# Mutations in a minibinder designed against an Arthrobacter monooxygenase family protein

The target was an antibiotic biosynthesis monooxygenase family protein from Arthrobacter.

Target sequence: MSFISMLEIAVDPAASTLDAIFEHDLPHTAAFPGNESTEVLQDSQDPSRLTVMTRWSTQSDMDAYKAWRQTPEGQTRLREIVTGPAVSRHFGVRNTF

Starting binder sequence: HHFSRNLSPRERRRARRARRARRARRMRRRVRALVARARRQIREARAEGDEEDRRRAIRDATALLRAHIRYYKDDEELRRFALRALRRFLRENS

Modelled complex:
Amino acid sequence: MSFISMLEIAVDPAASTLDAIFEHDLPHTAAFPGNESTEVLQDSQDPSRLTVMTRWSTQSDMDAYKAWRQTPEGQTRLREIVTGPAVSRHFGVRNTF
Amino acid sequence: HHFSRNLSPRERRRARRARRARRARRMRRRVRALVARARRQIREARAEGDEEDRRRAIRDATALLRAHIRYYKDDEELRRFALRALRRFLRENS
């Protein structure tokens, strides 16, 4: 079953470091085995609200990625741009049309 | 007019082969992209004299390539592709 992760973060949309931090962390996510896509979404009505949306072939693939991010080698720099608590949600794809 | 799209057994076999080929091409692109990114990171780290970032880029790409090799254990062509990519990457950064 395909699996989707959405990590919602608040940022300062004018911060000059946003692109550099995303470029530091997210290409590794996109390269991790089982990743099908990695995208940063911006709320169309609130530019300070971003969502990192990742799609995985299986839940196990996403779990392996998250486990790696919890190691010292896997630490992200996202906390450098986040201005408040992050909200994470996870979804199995229930239906496709 | 979706009923006109029913497939014969031979057409179904061809479709399965095509899907497998598209997946394989996608996986190869991902392996090539991770190596290309690592090469860029190493080049930038060398230009800045940042030995720690250079070693981290090598370590991370090596780990990803090994993870892909394990992930493809049941697909010999993809596994060999990723293994060749790892060997070449290690040679150029040894």

Every judgment of binding comes from a computed interface, so structures and outcomes alike are predictions, not measurements.

Variant 1. With R30G+R59H, the modelled interface deteriorated sharply relative to the starting design, the initial running best. R30, on the binder's first helix, had hydrogen-bonded to the backbone of target A30 and E36 and packed against E36. R59, on the second helix, had only grazed target E73. The variant could not be placed reliably. Removal of the R30 side chain was the likelier cause, although the mutations were not separated.

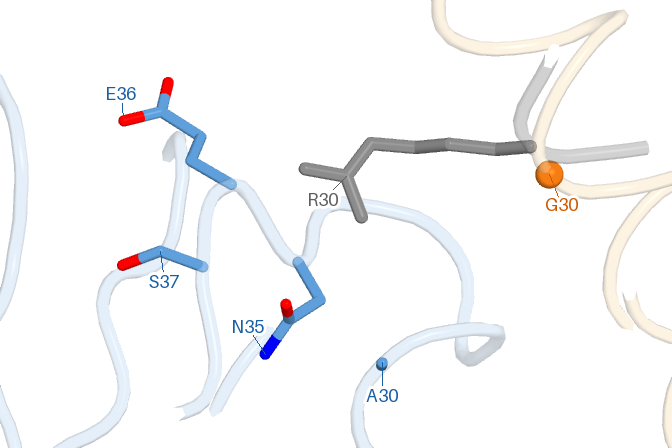
R30G near target A30, N35, E36 and S37, with the old side chain in gray, the new one in orange and target residues in blue. In every panel, a dashed line is a polar contact in that particular model; only those that persist from model to model count as bonds in the text.

Variant 2. R30Q+R40L came out behind in the prediction. Q30 hydrogen-bonded to the backbone of target A30, F32 and N35 and rested against A31, but gave up arginine's contacts with E36. Binder R26 picked up packing on target E36, while binder L64 lost target A31. Neither residue at position 40 touched the target consistently. Glutamine, also a hydrogen-bond donor but shorter and uncharged, appeared to be only a partial substitute for arginine.

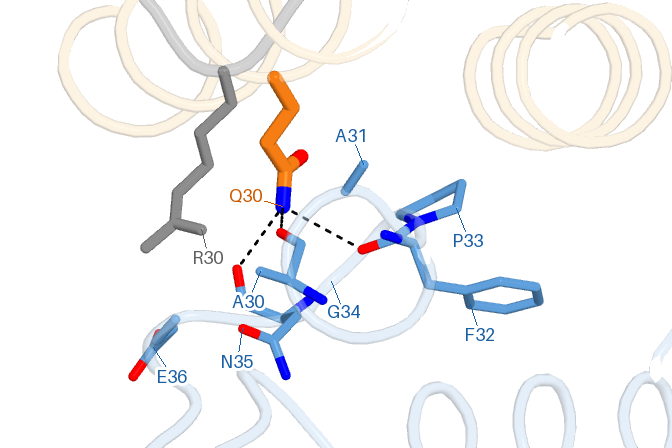
R30Q beside the target segment from A30 to E36.

Variant 3. Predicted affinity was much lower for R30F+R59M, and no dependable binding mode emerged. Phenylalanine offered bulk but no side-chain donor for the target backbone that R30 had engaged. That probably mattered more than replacing the peripheral R59.

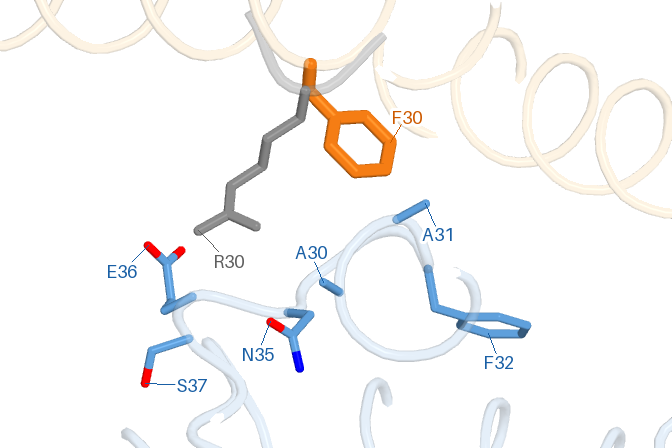
R30F laid onto the earlier design's pose, near target A30, A31, N35 and E36.

Variant 4. R30Y was predicted to destabilize the complex severely. Its placement was also uncertain, and this time position 30 alone was responsible. Tyrosine can donate a hydrogen bond, but a hydroxyl on a rigid ring presumably could not reproduce the reach and geometry of arginine's flexible, charged side chain.

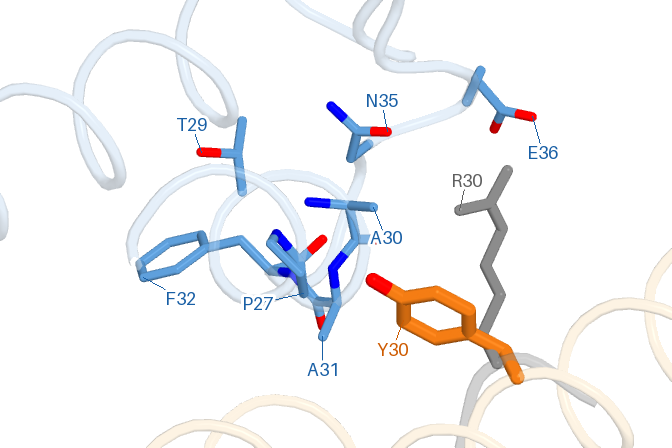
R30Y laid onto the earlier design's pose, near target A30, A31, N35 and E36.

Variant 5. The modelled interface improved with L64I, which became the running best. On the second helix, L64 had packed against target H28, A31 and F32. I64 kept these partners and also reached target W68, while binder A67 gained contact with target F32. Moving the branch of the side chain closer to the backbone apparently gave a better fit to this largely aromatic patch.

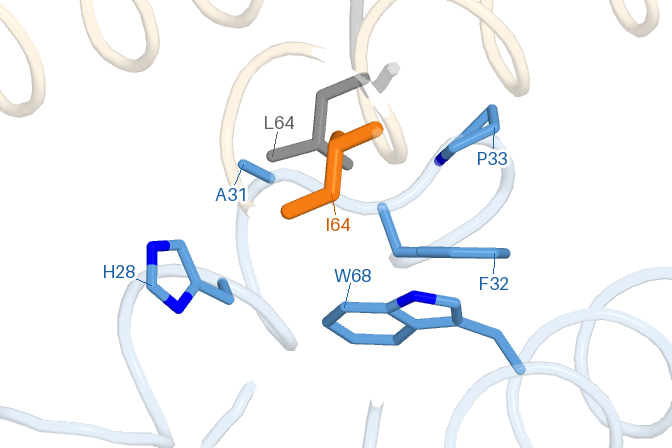
L64I among target H28, A31, F32, P33 and W68.

Variant 6. Q41E+H68N was expected to be a stronger binder and was carried forward. Like histidine before it, N68 on the second helix hydrogen-bonded to the backbone of target A31 and packed on P33. On the first helix, Q41 had brushed target H28, whereas E41 had no lasting contact. Binder R30 added packing on target A31 and a hydrogen bond to N35, and binder A67 lost target F32. The smaller asparagine may have let the binder settle more closely, but neither mutation could be credited individually.

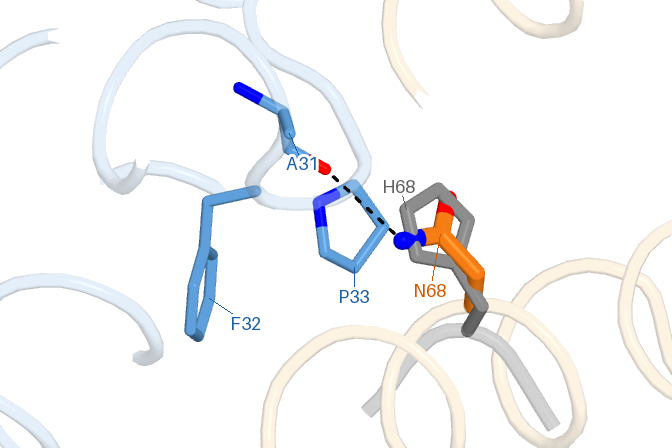
H68N next to target A31, F32 and P33.

Variant 7. R26N+A67S fell far behind the running best in the prediction. R26, on the first helix, had leaned on target E36, a contact that asparagine did not maintain. S67 still lay against target P33, but placed a polar hydroxyl beside that nonpolar ring. Binder L34 gained target H28, while binder R30 lost its packing on target A31 and its hydrogen bonds to N35 and the E36 backbone. Either mutation could have loosened the hold of R30.

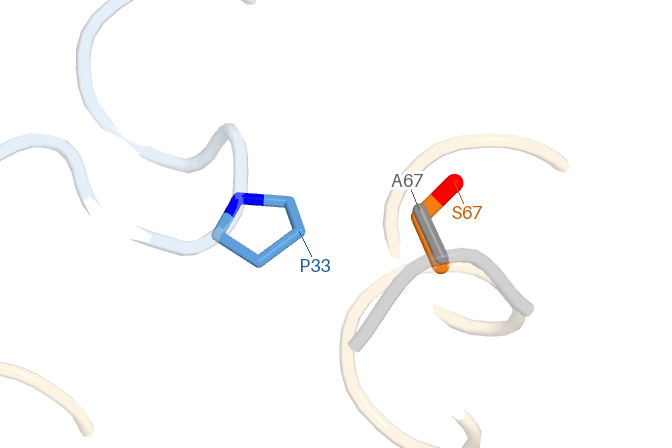
A67S against target P33.

Variant 8. Y71Q lowered predicted affinity greatly. Y71, on the second helix, had covered P33 and G34 of a target loop and both packed against and hydrogen-bonded to target D61. With glutamine, the model found no convincing arrangement of the complex. A flexible amide seemed unable to replace a broad ring that also presented a hydroxyl to the aspartate.

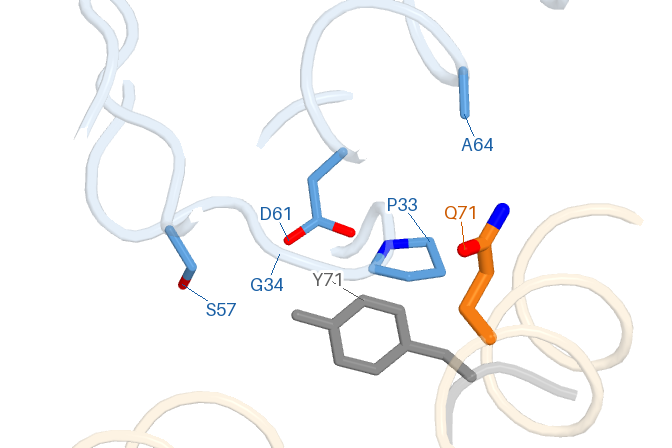
Y71Q near target P33, G34, S57 and D61.

Variant 9. R23Y was expected to be a much weaker binder. R23, on the first helix, had made no regular contact with the target. Y23 packed on target G34 and hydrogen-bonded to its backbone, and binder M27 and L34 gained target A31 and H28, respectively. These added contacts did not explain the outcome, and showed that touching more of the target need not help.

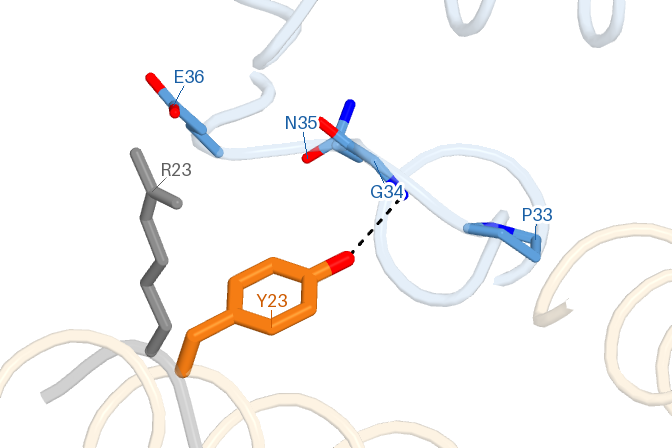
R23Y beside target P33, G34, N35 and E36.

Variant 10. The modelled interface deteriorated markedly with R56L+Y71F. R56, on the second helix, had only skimmed target H24 and H28, and leucine held no contact there. F71 stayed against target P33 and D61 but lost G34 and, lacking a hydroxyl, the hydrogen bond to D61. Binder A67 regained target F32. Taken with Y71Q, this suggested that both the ring and the hydroxyl of tyrosine mattered, although R56L may have contributed.

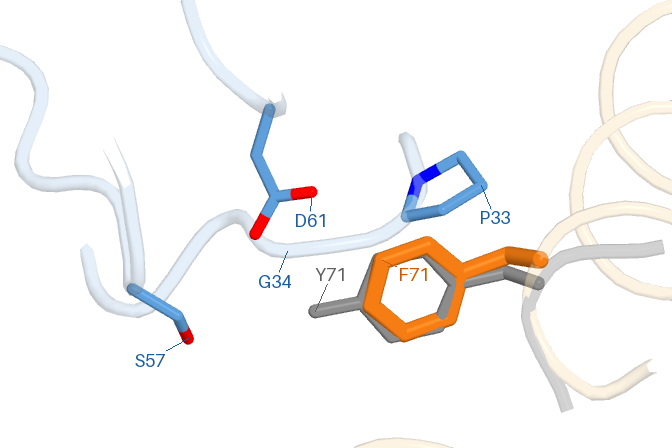
Y71F near target P33, G34, S57 and D61.

Variant 11. L34F+N68D was predicted to be strongly destabilizing, and its position on the target was unresolved. L34, on the first helix, had packed on target A31, whose backbone was also the hydrogen-bond partner of N68. Aspartate is about the size of asparagine but normally cannot donate to a backbone carbonyl, and its charge would be unfavorable there. The larger ring at position 34 could have added crowding.

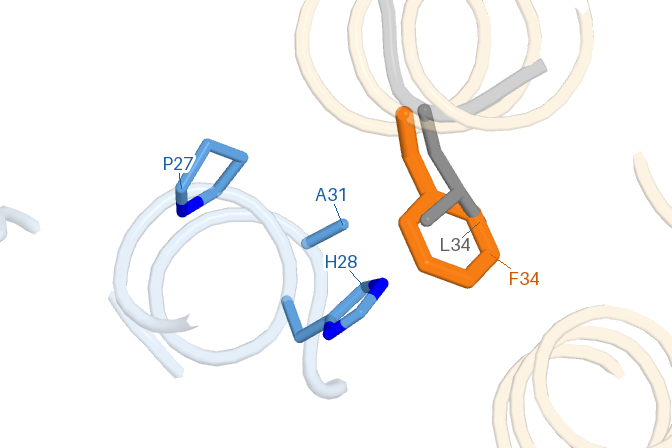
L34F laid onto the earlier design's pose, near target P27, H28 and A31.

Variant 12. Predicted affinity was essentially unchanged by R26G, and the running best was retained. Glycine gave up the packing on target E36. Binder R30 lost its contact with target A31 and its hydrogen bond to N35, while binder L34 gained target H28. The R26 side chain thus appeared dispensable, which cast suspicion on A67S in variant 7, though asparagine at position 26 may have had a cost of its own.

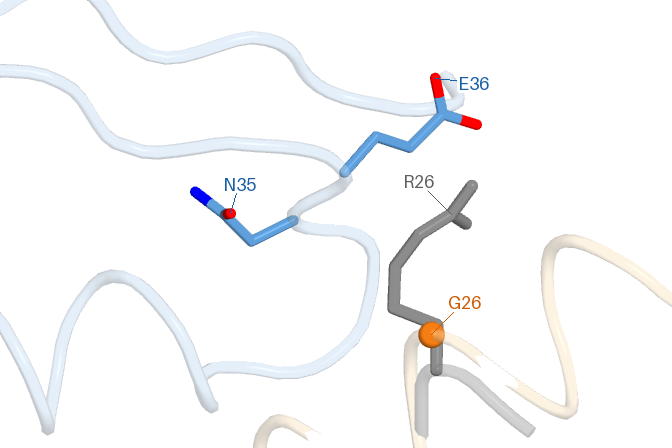
R26G near target N35 and E36.

Variant 13. In the prediction, R23H+N68M came out far behind, with no trustworthy pose. Methionine could not supply the side-chain hydrogen bond to the target A31 backbone that histidine and asparagine had provided at position 68. That was a plausible cause, but position 23 had already proved sensitive despite having no steady contact.

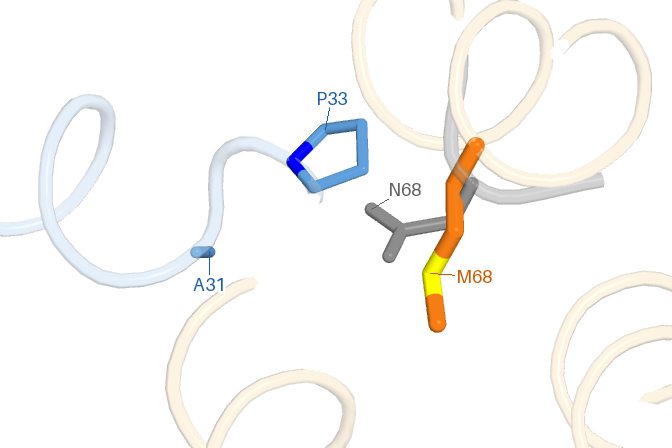
N68M laid onto the earlier design's pose, near target A31 and P33.

Variant 14. R56S+N68F gave a much lower predicted affinity. S56 lost the marginal contacts with target H24 and H28. F68 packed on target F32 and P33 but made no hydrogen bond to A31, and the binder shifted. Binder A67 gained target F32, while binder R30 lost its packing on target A31 and its hydrogen bonds to N35 and the E36 backbone. The ring may have displaced the binder from its polar contacts, although R56S was not tested alone.

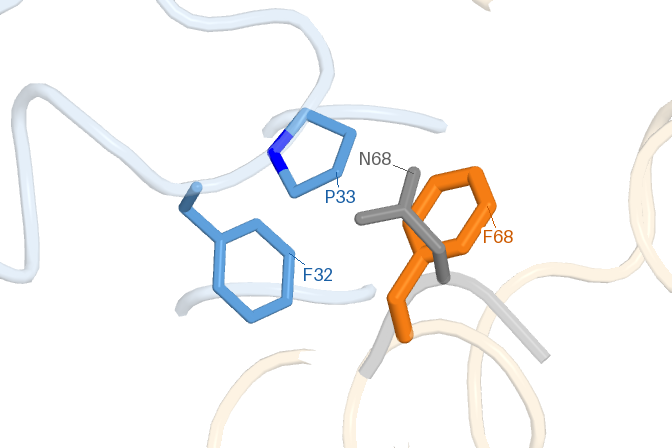
N68F near target F32 and P33, with the old binder laid onto the new pose.

Variant 15. L34F+R37G was expected to bind more weakly than the running best. F34 spread from target A31 onto P27 and H28. Nearby on the first helix, G37 lost arginine's salt bridge with target E23 and its packing on P27. Binder R30 lost target A31 and the hydrogen bond to N35, and binder D60 lost target H28. Either the bulky ring or a helix-weakening glycine could have been responsible. Because F34 was compatible with a defined pose here, N68D became the stronger suspect in variant 11.

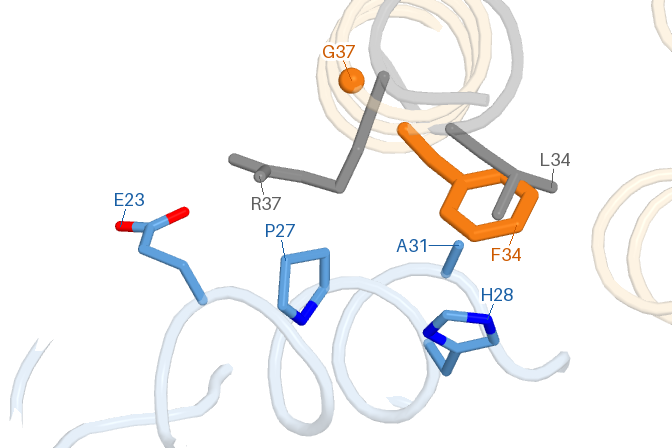
L34F+R37G near target E23, P27, H28 and A31.

Variant 16. R37T+D60P was predicted to stabilize the complex greatly and became the running best. T37 kept the packing on target P27 without the salt bridge to E23, which was evidently not essential. On the second helix, D60 had packed on target H28, and P60 contacted both H28 and W68. Binder E41 now packed against and hydrogen-bonded to target H24, binder L34 gained target H28, and binder R30 lost its packing on target E36. Proline often disrupts helices, but its nonpolar ring may have suited these aromatic neighbors better than a carboxylate. The gain could be assigned only to the pair.

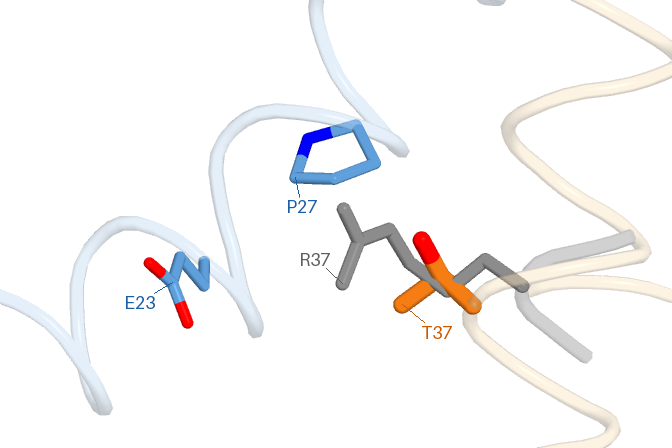
R37T beside target E23 and P27.

Variant 17. With R30E+A63P, the modelled interface deteriorated severely and no reliable pose remained. R30 had been hydrogen-bonding to the backbone of target A30, N35 and E36. Glutamate could not serve as that donor and would bring negative charge near target E36. A63 had packed on target W68, and another proline so close to P60 may also have distorted the second helix.

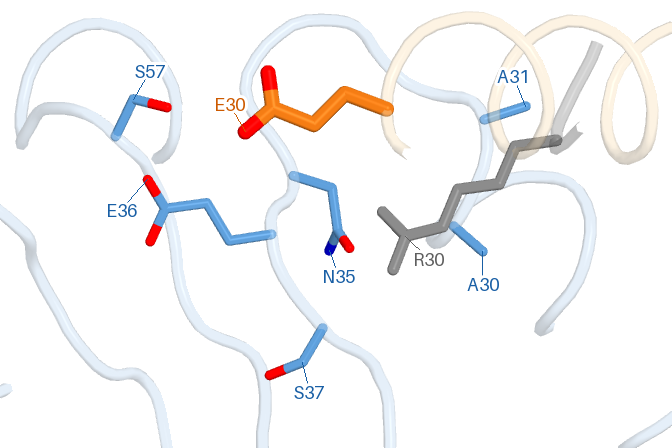
R30E laid onto the earlier design's pose, near target A30, A31, N35 and E36.

Variant 18. R26Q+P60R came out behind in the prediction. Q26 made only glancing contact with target E36. R60 kept target H28 and W68 and added a hydrogen bond to H28. Binder R30 regained packing on target E36, and binder R40 bonded to the target E23 backbone. However, R30 lost hydrogen bonds to target N35 and the A30 backbone, and binder A63 lost target W68. Given the earlier tolerance of R26G, the compact proline probably fitted better than the long arginine, though this was not isolated.

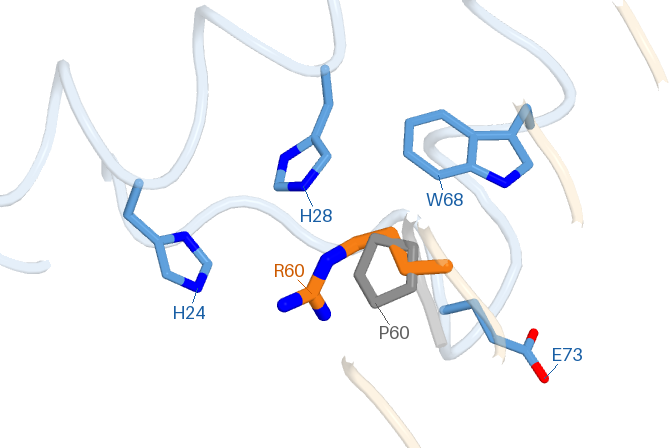
P60R among target H24, H28, W68 and E73.

Variant 19. R26Y+R30T was expected to be a far weaker binder, and the model could not dock it with confidence. The mutations replaced both the arginine that packed on target E36 and the one that bonded to the backbone of target A30, N35 and E36. Threonine was probably too short to span those groups, although a cost from Y26 could not be excluded.

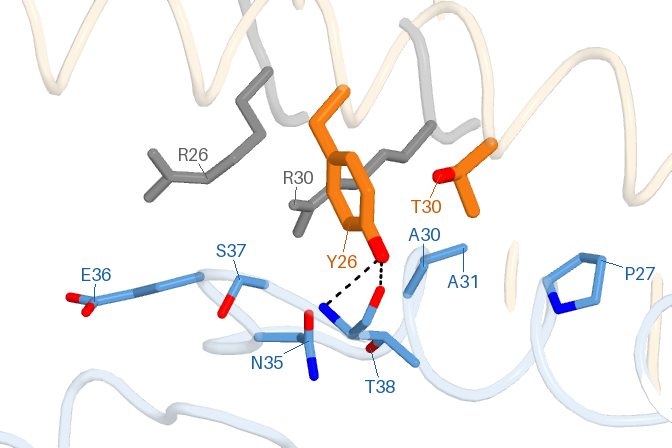
R26Y+R30T near target A30, A31, N35, E36 and S37.

The best design overall was variant 16, which carried R37T+Q41E+D60P+L64I+H68N. Its interface was modelled with confidence, and its predicted affinity was much higher than that of the starting design.

Final binder sequence: HHFSRNLSPRERRRARRARRARRARRMRRRVRALVATARREIREARAEGDEEDRRRAIRPATAILRANIRYYKDDEELRRFALRALRRFLRENS

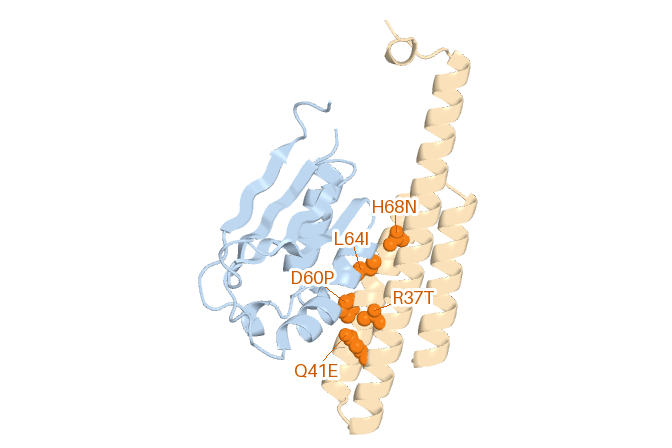
The final complex, with the target in pale blue, the binder in pale orange and side chains that differ from the start as orange spheres.

The predictions favored a binder that anchored to the target's A30 to E36 segment through three positions. Position 30 called for arginine, a long donor to the target backbone, and every variant that replaced it fell behind. Position 68 appeared to suit a compact donor to the backbone of target A31, such as asparagine or histidine. Position 71 favored tyrosine, with its ring on target P33 and G34 and its hydroxyl toward D61.

Around these anchors, the predictions favored small or medium, mostly nonpolar side chains. Binder P60, A63 and I64 lay on the patch formed by target H28, A31, F32 and W68, with the advantage of I64 shown by a single mutation. Binder L34 covered target H28 and A31, A67 met target P33, and T37 met target P27. Binder E41 added a hydrogen bond to target H24, whereas the R26 side chain and the salt bridge to target E23 appeared optional.

The clearest substitutions to avoid were tyrosine at binder positions 23 and 30 and glutamine at position 71. Paired mutations also argued, less directly, against acidic or purely hydrophobic residues at positions 30 and 68, serine at 67, arginine at 60 and phenylalanine at 34 or 71.